The binding site on Nocardia DNA-directed RNA polymerase subunit beta mixes hydrophobic side chains with polar groups and exposed backbone. A binder must cover the former while replacing the hydrogen bonds that the latter make with water. All structures and binding effects here are a model's predictions, not measurements.

Target sequence: MSTLDPSGPGSTGATGPESAARISPEAPAGPPGGQLRHGGPAAYTATQESFARCRRYRMENGLYGVVEPTLGRIMLEVGAVGAITVPAALGGRMRARLAAGPPRGPIIGHPRSSRWTFLTDPAAGPGDQAVTAELLRLGASLPLPGTHIVLPSPTDERTGYRVWIDPPDGDFRPGLAEVVAAVRECRINGSAAD

The starting 85-residue minibinder, which was the first baseline: MPLISQEVKEQGNGKQVLKVTFNFEEFEDLDIKLITVILDKNKDYKIKELRFKFKSTGKIERYKSSDPNFKTALKLMSNLINVNA

A model of the two together, with the target as the first chain:
Amino acid sequence: MSTLDPSGPGSTGATGPESAARISPEAPAGPPGGQLRHGGPAAYTATQESFARCRRYRMENGLYGVVEPTLGRIMLEVGAVGAITVPAALGGRMRARLAAGPPRGPIIGHPRSSRWTFLTDPAAGPGDQAVTAELLRLGASLPLPGTHIVLPSPTDERTGYRVWIDPPDGDFRPGLAEVVAAVRECRINGSAAD
Amino acid sequence: MPLISQEVKEQGNGKQVLKVTFNFEEFEDLDIKLITVILDKNKDYKIKELRFKFKSTGKIERYKSSDPNFKTALKLMSNLINVNA
Repeated sequence: MSTLDPSGPGSTGATGPESAARISPEAPAGPPGGQLRHGGPAAYTATQESFARCRRYRMENGLYGVVEPTLGRIMLEVGAVGAITVPAALGGRMRARLAAGPPRGPIIGHPRSSRWTFLTDPAAGPGDQAVTAELLRLGASLPLPGTHIVLPSPTDERTGYRVWIDPPDGDFRPGLAEVVAAVRECRINGSAAD
Repeated sequence: MPLISQEVKEQGNGKQVLKVTFNFEEFEDLDIKLITVILDKNKDYKIKELRFKFKSTGKIERYKSSDPNFKTALKLMSNLINVNA
């Protein structure tokens, strides 16, 4: 939650994106994984599990996450690893399409929003604006380099807040172009083409 | 967070834009109600403008691609969409 003090924010671009940060990025969208720094043995165990999972992602899967101190979420900065988030129905068709060839790579499920996130290599490529616009038309999103996505923590999985549809297998991830091709091939031509 | 609407609109200068809107009403802890992305259909869907509508005030903050804060607004949008997926 940002404070919109007119005297202060002027020097920092008071009407800029920091003003838009009256959006409370600190405010959790849903509370799973909450108060990792609180409580007795159960909170300590949840914290240890999140750090252990985060280490495994880094060491085994090339996913360099960081445990967020307030909610215990495992945050991944987009860069060397990219992502495409799609509606789950489209994701299911893409998953089936990709299974016909090389390994599909990791897929995160978001049951609250009925969306799936496909992890890719690399984060972005040439001509991204046209691809970005195309994905936006289909209800998909492509996180920008330097921004974040959230990987499933053990708490997320137990509560069903964020789950692996397909967990990572080593460090393999399909290329961004391959996943974009799957989006294009699996879209609903009627309504989606409009 | 659902993708809500996509529509082609003709602006006052005859140019066409694609308007994509994301709805955040169900996220009670976020003050954002809507994010709207305006894309120039005639320039390979270059993003022209981002709009952030707030629940608390109902006001809309607009960031055109020429705004010095445009990159920051893009990153905020990306984080909101993808961290709250």

Each candidate added mutations to the baseline, the best binder so far, and was compared with it. Mutations were carried forward only where stated.

## Candidate 1

Asp29→Leu/Asn69→Ser changed two loop residues without stable target contacts. Taken on its own, the pair appeared binding-neutral in the model. The binder shifted, but neither replacement engaged the target.

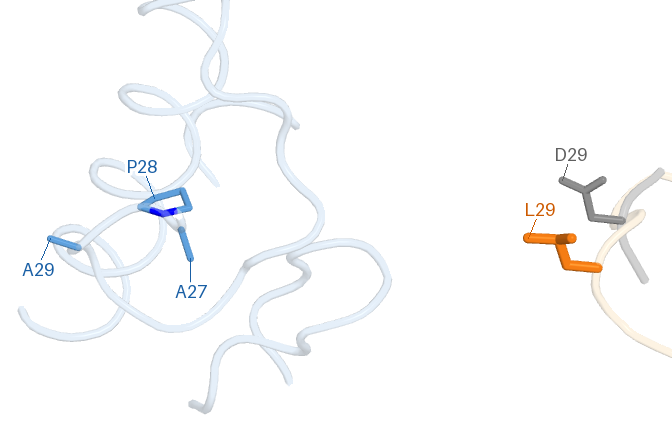
Asp29→Leu, with the old side chain gray, the new one orange, and target Ala27, Pro28 and Ala29 blue. Here and below, any dashes link polar atoms that lie close in one sampled model; the text counts only contacts that most of the models share.

## Candidate 2

Asp29→Tyr/Lys46→Tyr replaced the unengaged aspartate and a loop lysine that grazed target Gln129. Predicted binding was on par with the baseline. Tyr29 rested against target Gly30, apparently to little benefit, and Tyr46 remained marginal.

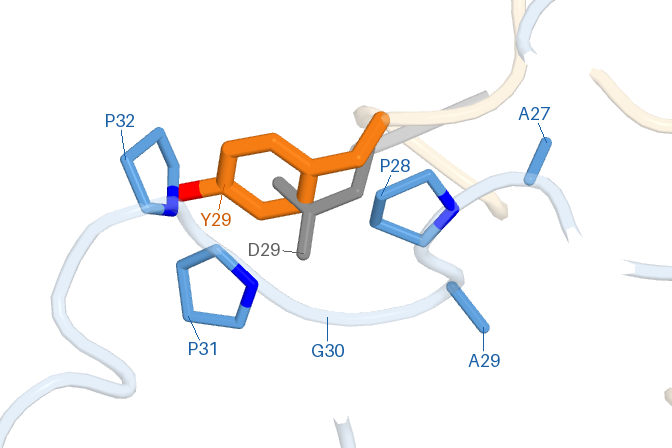
Asp29→Tyr with target Ala27 through Pro32.

## Candidate 3

Lys46→Phe/Asn84→Ile altered the same lysine and a helix residue without a steady partner. Introducing them brought a decline in predicted binding. The Ile84 backbone hydrogen-bonded to target Tyr161, but the binder moved and its Ala85 left target His110. These contacts offered no clear explanation.

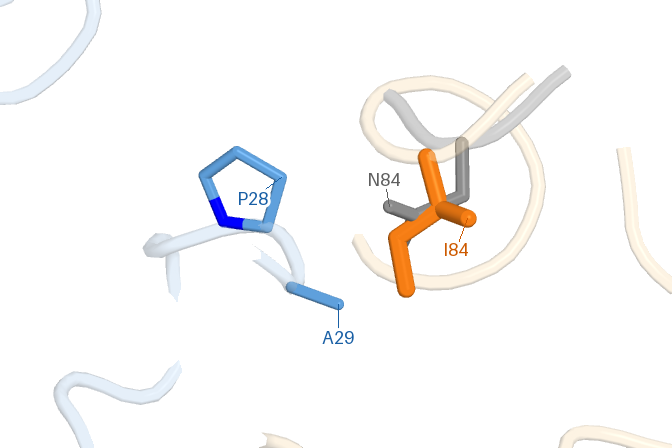
Asn84→Ile with target Pro28 and Ala29.

## Candidate 4

In Asn69→Asp/Asn79→His, only the helix residue Asn79 had partners, touching target Thr147 and hydrogen-bonding to the target His148 backbone. Predicted binding dropped. His79 hardly reached either, and binder Ser78 lost target Thr147. The rigid ring probably could not reproduce the amide's bonding geometry.

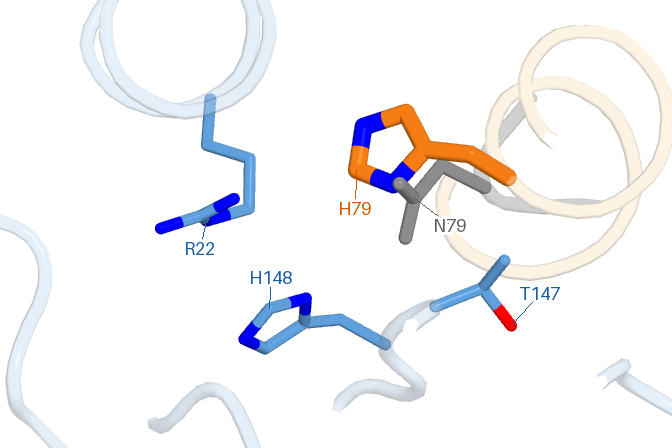
Asn79→His with target Arg22, Thr147 and His148.

## Candidate 5

Val20→Met/Glu61→Ile changed two strand residues, of which only Val20 brushed the target, at Leu136. The pair appeared neutral for predicted binding. Met20 settled against that leucine, but binder Gln6 stopped packing against target Arg137, possibly offsetting the gain.

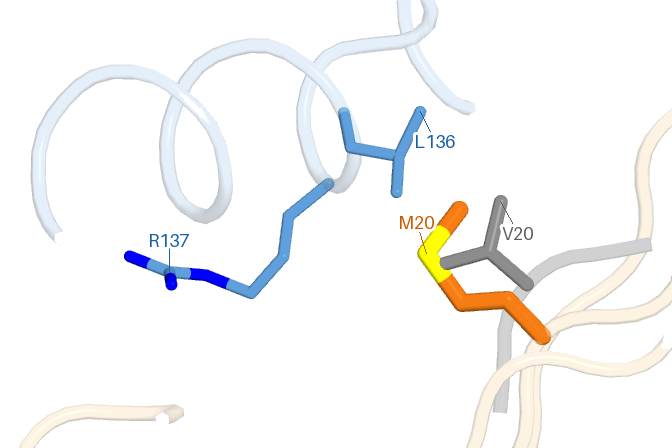
Val20→Met with target Leu136 and Arg137.

## Candidate 6

Phe27→Ile/Lys46→Arg/Phe52→Val replaced two unengaged phenylalanines and the lysine near target Gln129. Modelled binding matched the baseline. No replacement held a contact. Gains elsewhere, including binder Ile4 against target Arg115, may have balanced binder Ser78 separating from target Thr147.

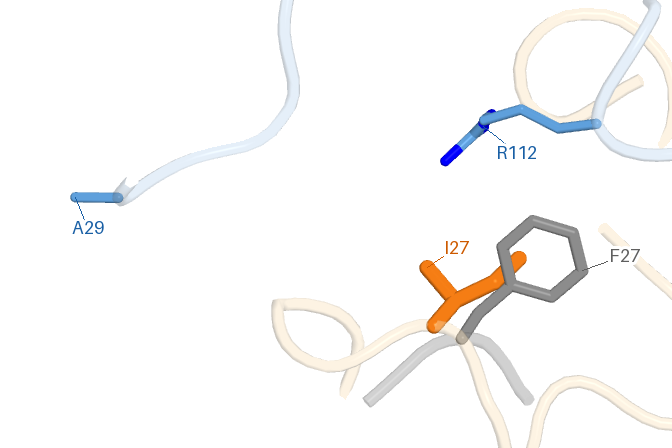
Phe27→Ile with target Ala29 and Arg112.

## Candidate 7

In Met1→Tyr/Tyr63→Ala/Ser78→Tyr, Met1 had skimmed target Ser113 and Arg115, and Tyr63 lacked partners. Helix residue Ser78 had hydrogen-bonded to the target's Thr147 and Leu144 backbone. The mutations produced a steep decline in predicted binding. The binder could not be placed reliably, so losing the serine's bonds was only one possible cause.

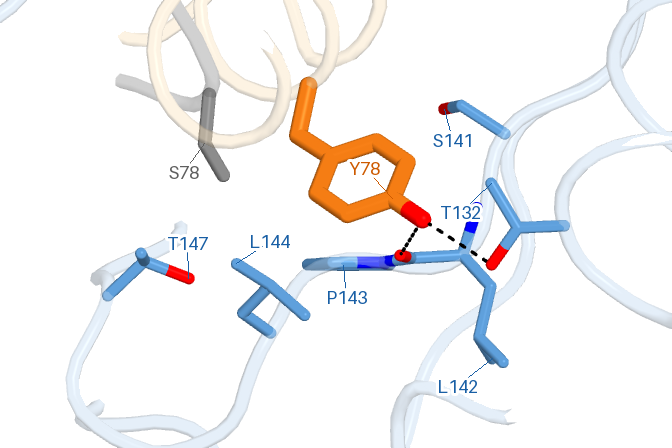
Ser78→Tyr with target Thr132, Ser141 through Leu144, and Thr147.

## Candidate 8

Asn69→Ile/Thr72→Leu/Asn82→Leu made three polar positions hydrophobic. Only Asn82, on the helix, had contacts, hydrogen-bonding to target Ser141 and touching target Pro143. Predicted binding fell sharply. No dependable complex emerged, although leucine's inability to make that bond may have contributed.

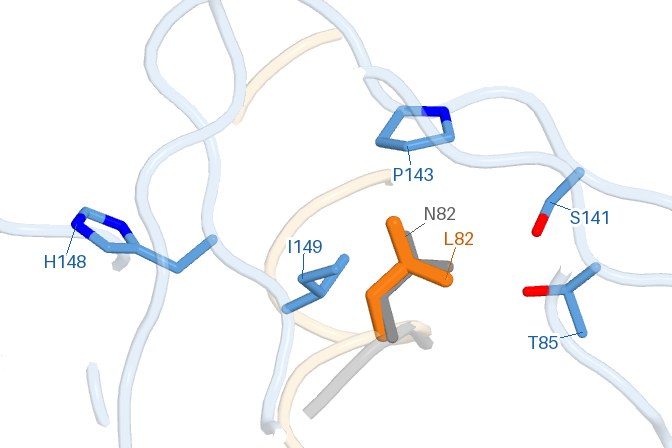
Asn82→Leu with target Thr85, Ser141, Pro143 and Ile149.

## Candidate 9

Thr57→Asp/Ser78→Tyr/Asn79→Gln changed an unengaged loop residue and both helix residues bonded to target backbone. Together they appeared to disfavor binding in the model. Asp57 formed a salt bridge with target Arg22, and Gln79 kept the bond to target His148. Tyr78 covered target Thr132 and Leu142 through Leu144 but lacked serine's hydrogen bonds, a plausible cost.

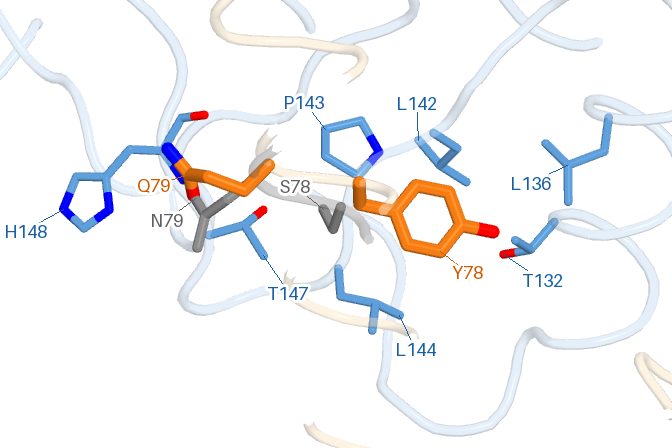
Ser78→Tyr/Asn79→Gln with target Thr132, Leu144, Thr147 and His148.

## Candidate 10

Asn79→Gln/Asn82→His replaced the asparagines bonded to target His148 and Ser141, respectively. Predicted binding was better than the baseline's, and both mutations were carried forward. Both bonds survived, while Gln79 added packing against target His148, and His82 against target Ser141 and Leu142. Binder Glu26 also gained a salt bridge with target Arg112. Greater coverage with polar pairing intact probably helped, though neither mutation was tested alone.

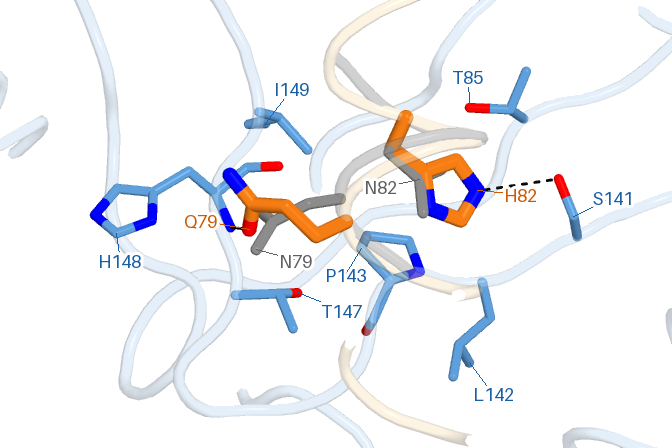
Asn79→Gln/Asn82→His with target Ser141 through Pro143, Thr147 and His148.

## Candidate 11

Ile47→Leu/His82→Thr/Asn84→Glu changed a loop residue skirting the target helix near Ala133, the histidine bonded to target Ser141, and an unengaged asparagine. The result was a large decline in predicted binding. Leu47 met target Gln129 and Ala133, but Thr82 retained only target Pro143, and binder Glu26 lost its salt bridge. Threonine was probably too short to replace histidine.

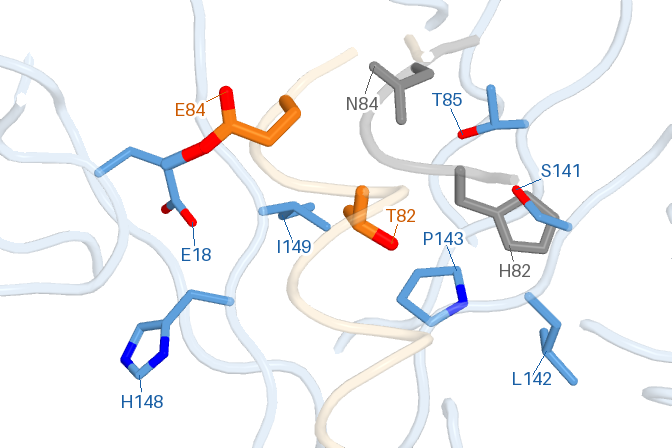
His82→Thr/Asn84→Glu with target Ser141, Leu142 and Pro143.

## Candidate 12

Ser78→Leu/His82→Trp enlarged the residues bonded to target Leu144 and Ser141. Computed binding dropped steeply. Trp82 kept its bond and reached further, including to target Thr85 and Ile149, but Leu78 and binder Gln6 no longer bonded to target backbone. The added bulk may have displaced the binder.

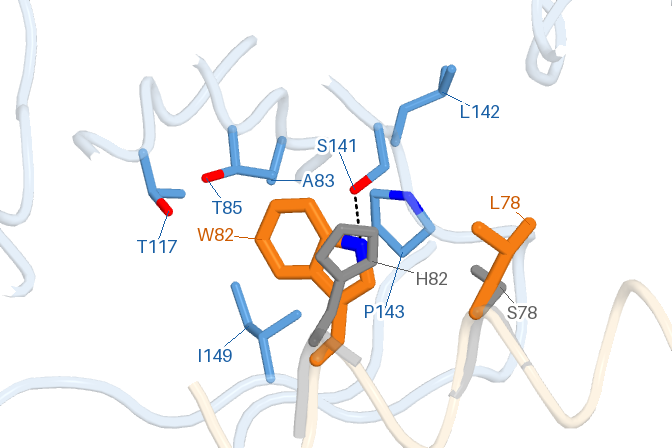
Ser78→Leu/His82→Trp with target Thr85, Ser141 and Ile149, the old binder overlaid on the new pose.

## Candidate 13

His82→Glu/Val83→Gln replaced the ring against target Ser141 through Pro143 and a helix valine against target Met75 and His148. The pair appeared to strongly disfavor binding in the model. Glu82 hydrogen-bonded to target Thr85 and Ser141 but lost target Leu142, while Gln83 kept only target Met75. Partly burying a charge and an amide probably cost more than the bonds returned.

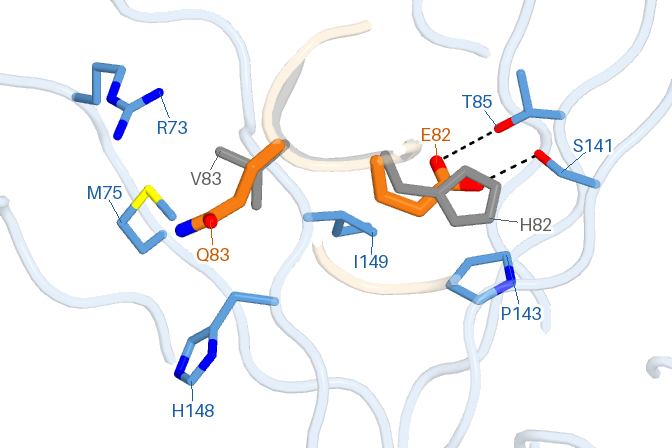
His82→Glu/Val83→Gln with target Met75, Thr85, Ser141 and His148.

## Candidate 14

Gln6→Met/Leu74→Ile/His82→Tyr altered residues contacting the target's Leu136 backbone, Leu144 and Ser141 loop, respectively. Predicted binding was far worse than the baseline's. Tyr82 hydrogen-bonded to target Thr85, Ser141 and Leu142, but Met6 lacked glutamine's backbone bond, and binder Lys75 and Val83 left target Thr147 and Met75. Those losses may have outweighed the gains.

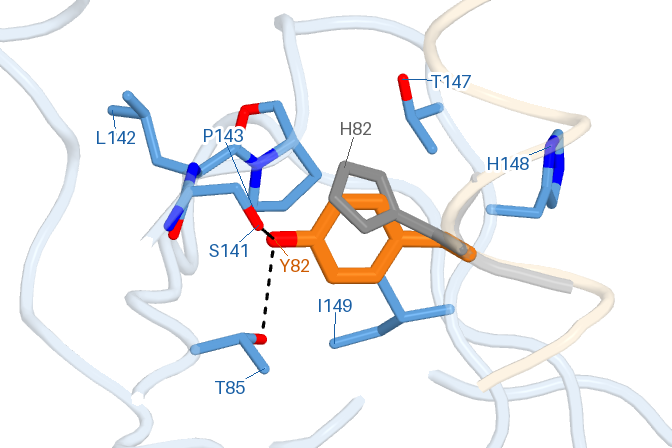
His82→Tyr with target Thr85, Ser141 and Leu142, the old binder overlaid on the new pose.

## Candidate 15

Lys75→Gln/His82→Phe replaced a helix lysine touching target Thr147 and the histidine bonded to target Ser141. Introducing them gave essentially no shift in predicted binding. Phe82 lost the bond but covered target Ser141 through Pro143 and Ile149, while Gln75 hydrogen-bonded to the target Pro145 backbone. A compact ring may have sufficed, or Gln75 may have compensated.

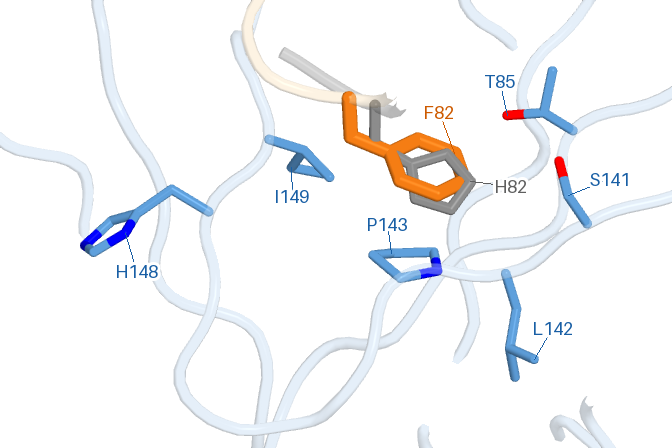
His82→Phe with target Ser141 through Pro143 and Ile149.

## Candidate 16

Ile47→Leu/Leu74→Met/Ser78→Tyr changed the loop residue near target Ala133 and two helix residues against target Leu144. Modelled binding fell sharply. Leu47 and Met74 packed against those respective partners. Tyr78 spread across the target loop without serine's backbone bond, while binder Gln79 and His82 lost target Thr147 and Leu142, suggesting crowding.

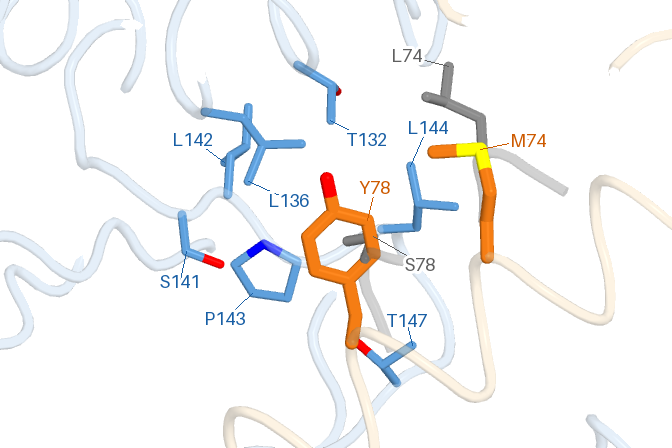
Leu74→Met/Ser78→Tyr with target Thr132, Leu142 through Leu144, and Thr147.

## Candidate 17

Met1→Gly/Val8→Ile/Leu80→Ile changed the terminal residue grazing target Ser113 and Arg115, plus unengaged strand and helix residues. Together they appeared to favor binding in the model and were carried forward. No replacement made a firm contact. Binder Ile4 gained target Arg115, while binder Glu26 and Leu74 lost target Arg112 and Leu144. The contacts did not explain the improvement, though internal repacking was possible.

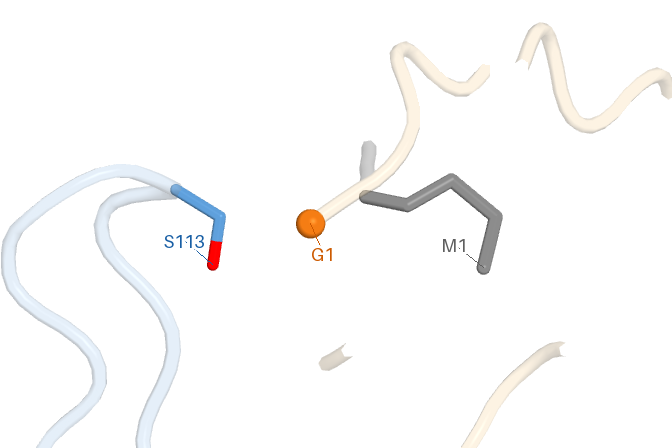
Met1→Gly with target Ser113.

## Final design and target preferences

Candidate 17 was the best overall, carrying Met1→Gly/Val8→Ile/Asn79→Gln/Leu80→Ile/Asn82→His. Its interface was modelled with confidence, and its predicted binding was far better than the starting design's.

Final sequence: GPLISQEIKEQGNGKQVLKVTFNFEEFEDLDIKLITVILDKNKDYKIKELRFKFKSTGKIERYKSSDPNFKTALKLMSQIIHVNA

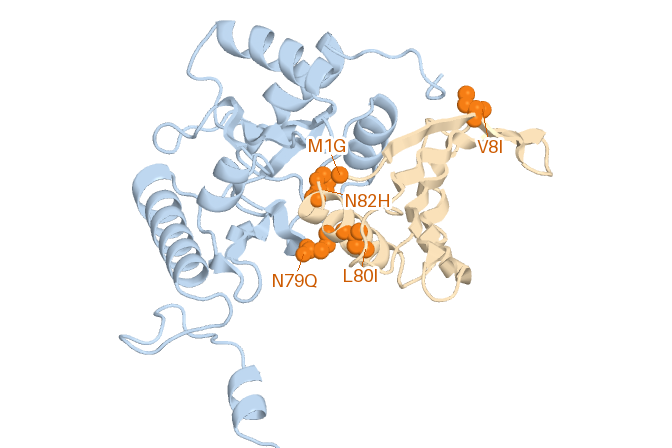
The final complex, with the target pale blue, the binder pale orange and side chains that differ from the start as orange spheres.

The predictions favored a binder helix that combined hydrogen bonds with close packing along target Ser141 through His148. This meant a small serine at binder position 78 for the target's Leu144 backbone and Thr147, an amide at 79 for target His148, and a compact ring at 82 against target Ser141 through Pro143. Histidine there also bonded to Ser141, while phenylalanine was tolerated alongside binder Gln75.

Around this core, binder Val83 covered target Met75, and binder Gln6 bonded to the target Leu136 backbone. Binder Leu18, Phe22, Val37, Leu39, Tyr45 and Ile47 presented a largely hydrophobic face to target Ala133, Leu136 and Arg137.

The predictions disfavored candidates with bulk at binder position 78, histidine at 79, glutamine at 83, or leucine, threonine, glutamate, tyrosine or tryptophan at 82, although each came with other mutations. Overall, they favored preserving hydrogen bonds to the target backbone over gaining contacts at their expense.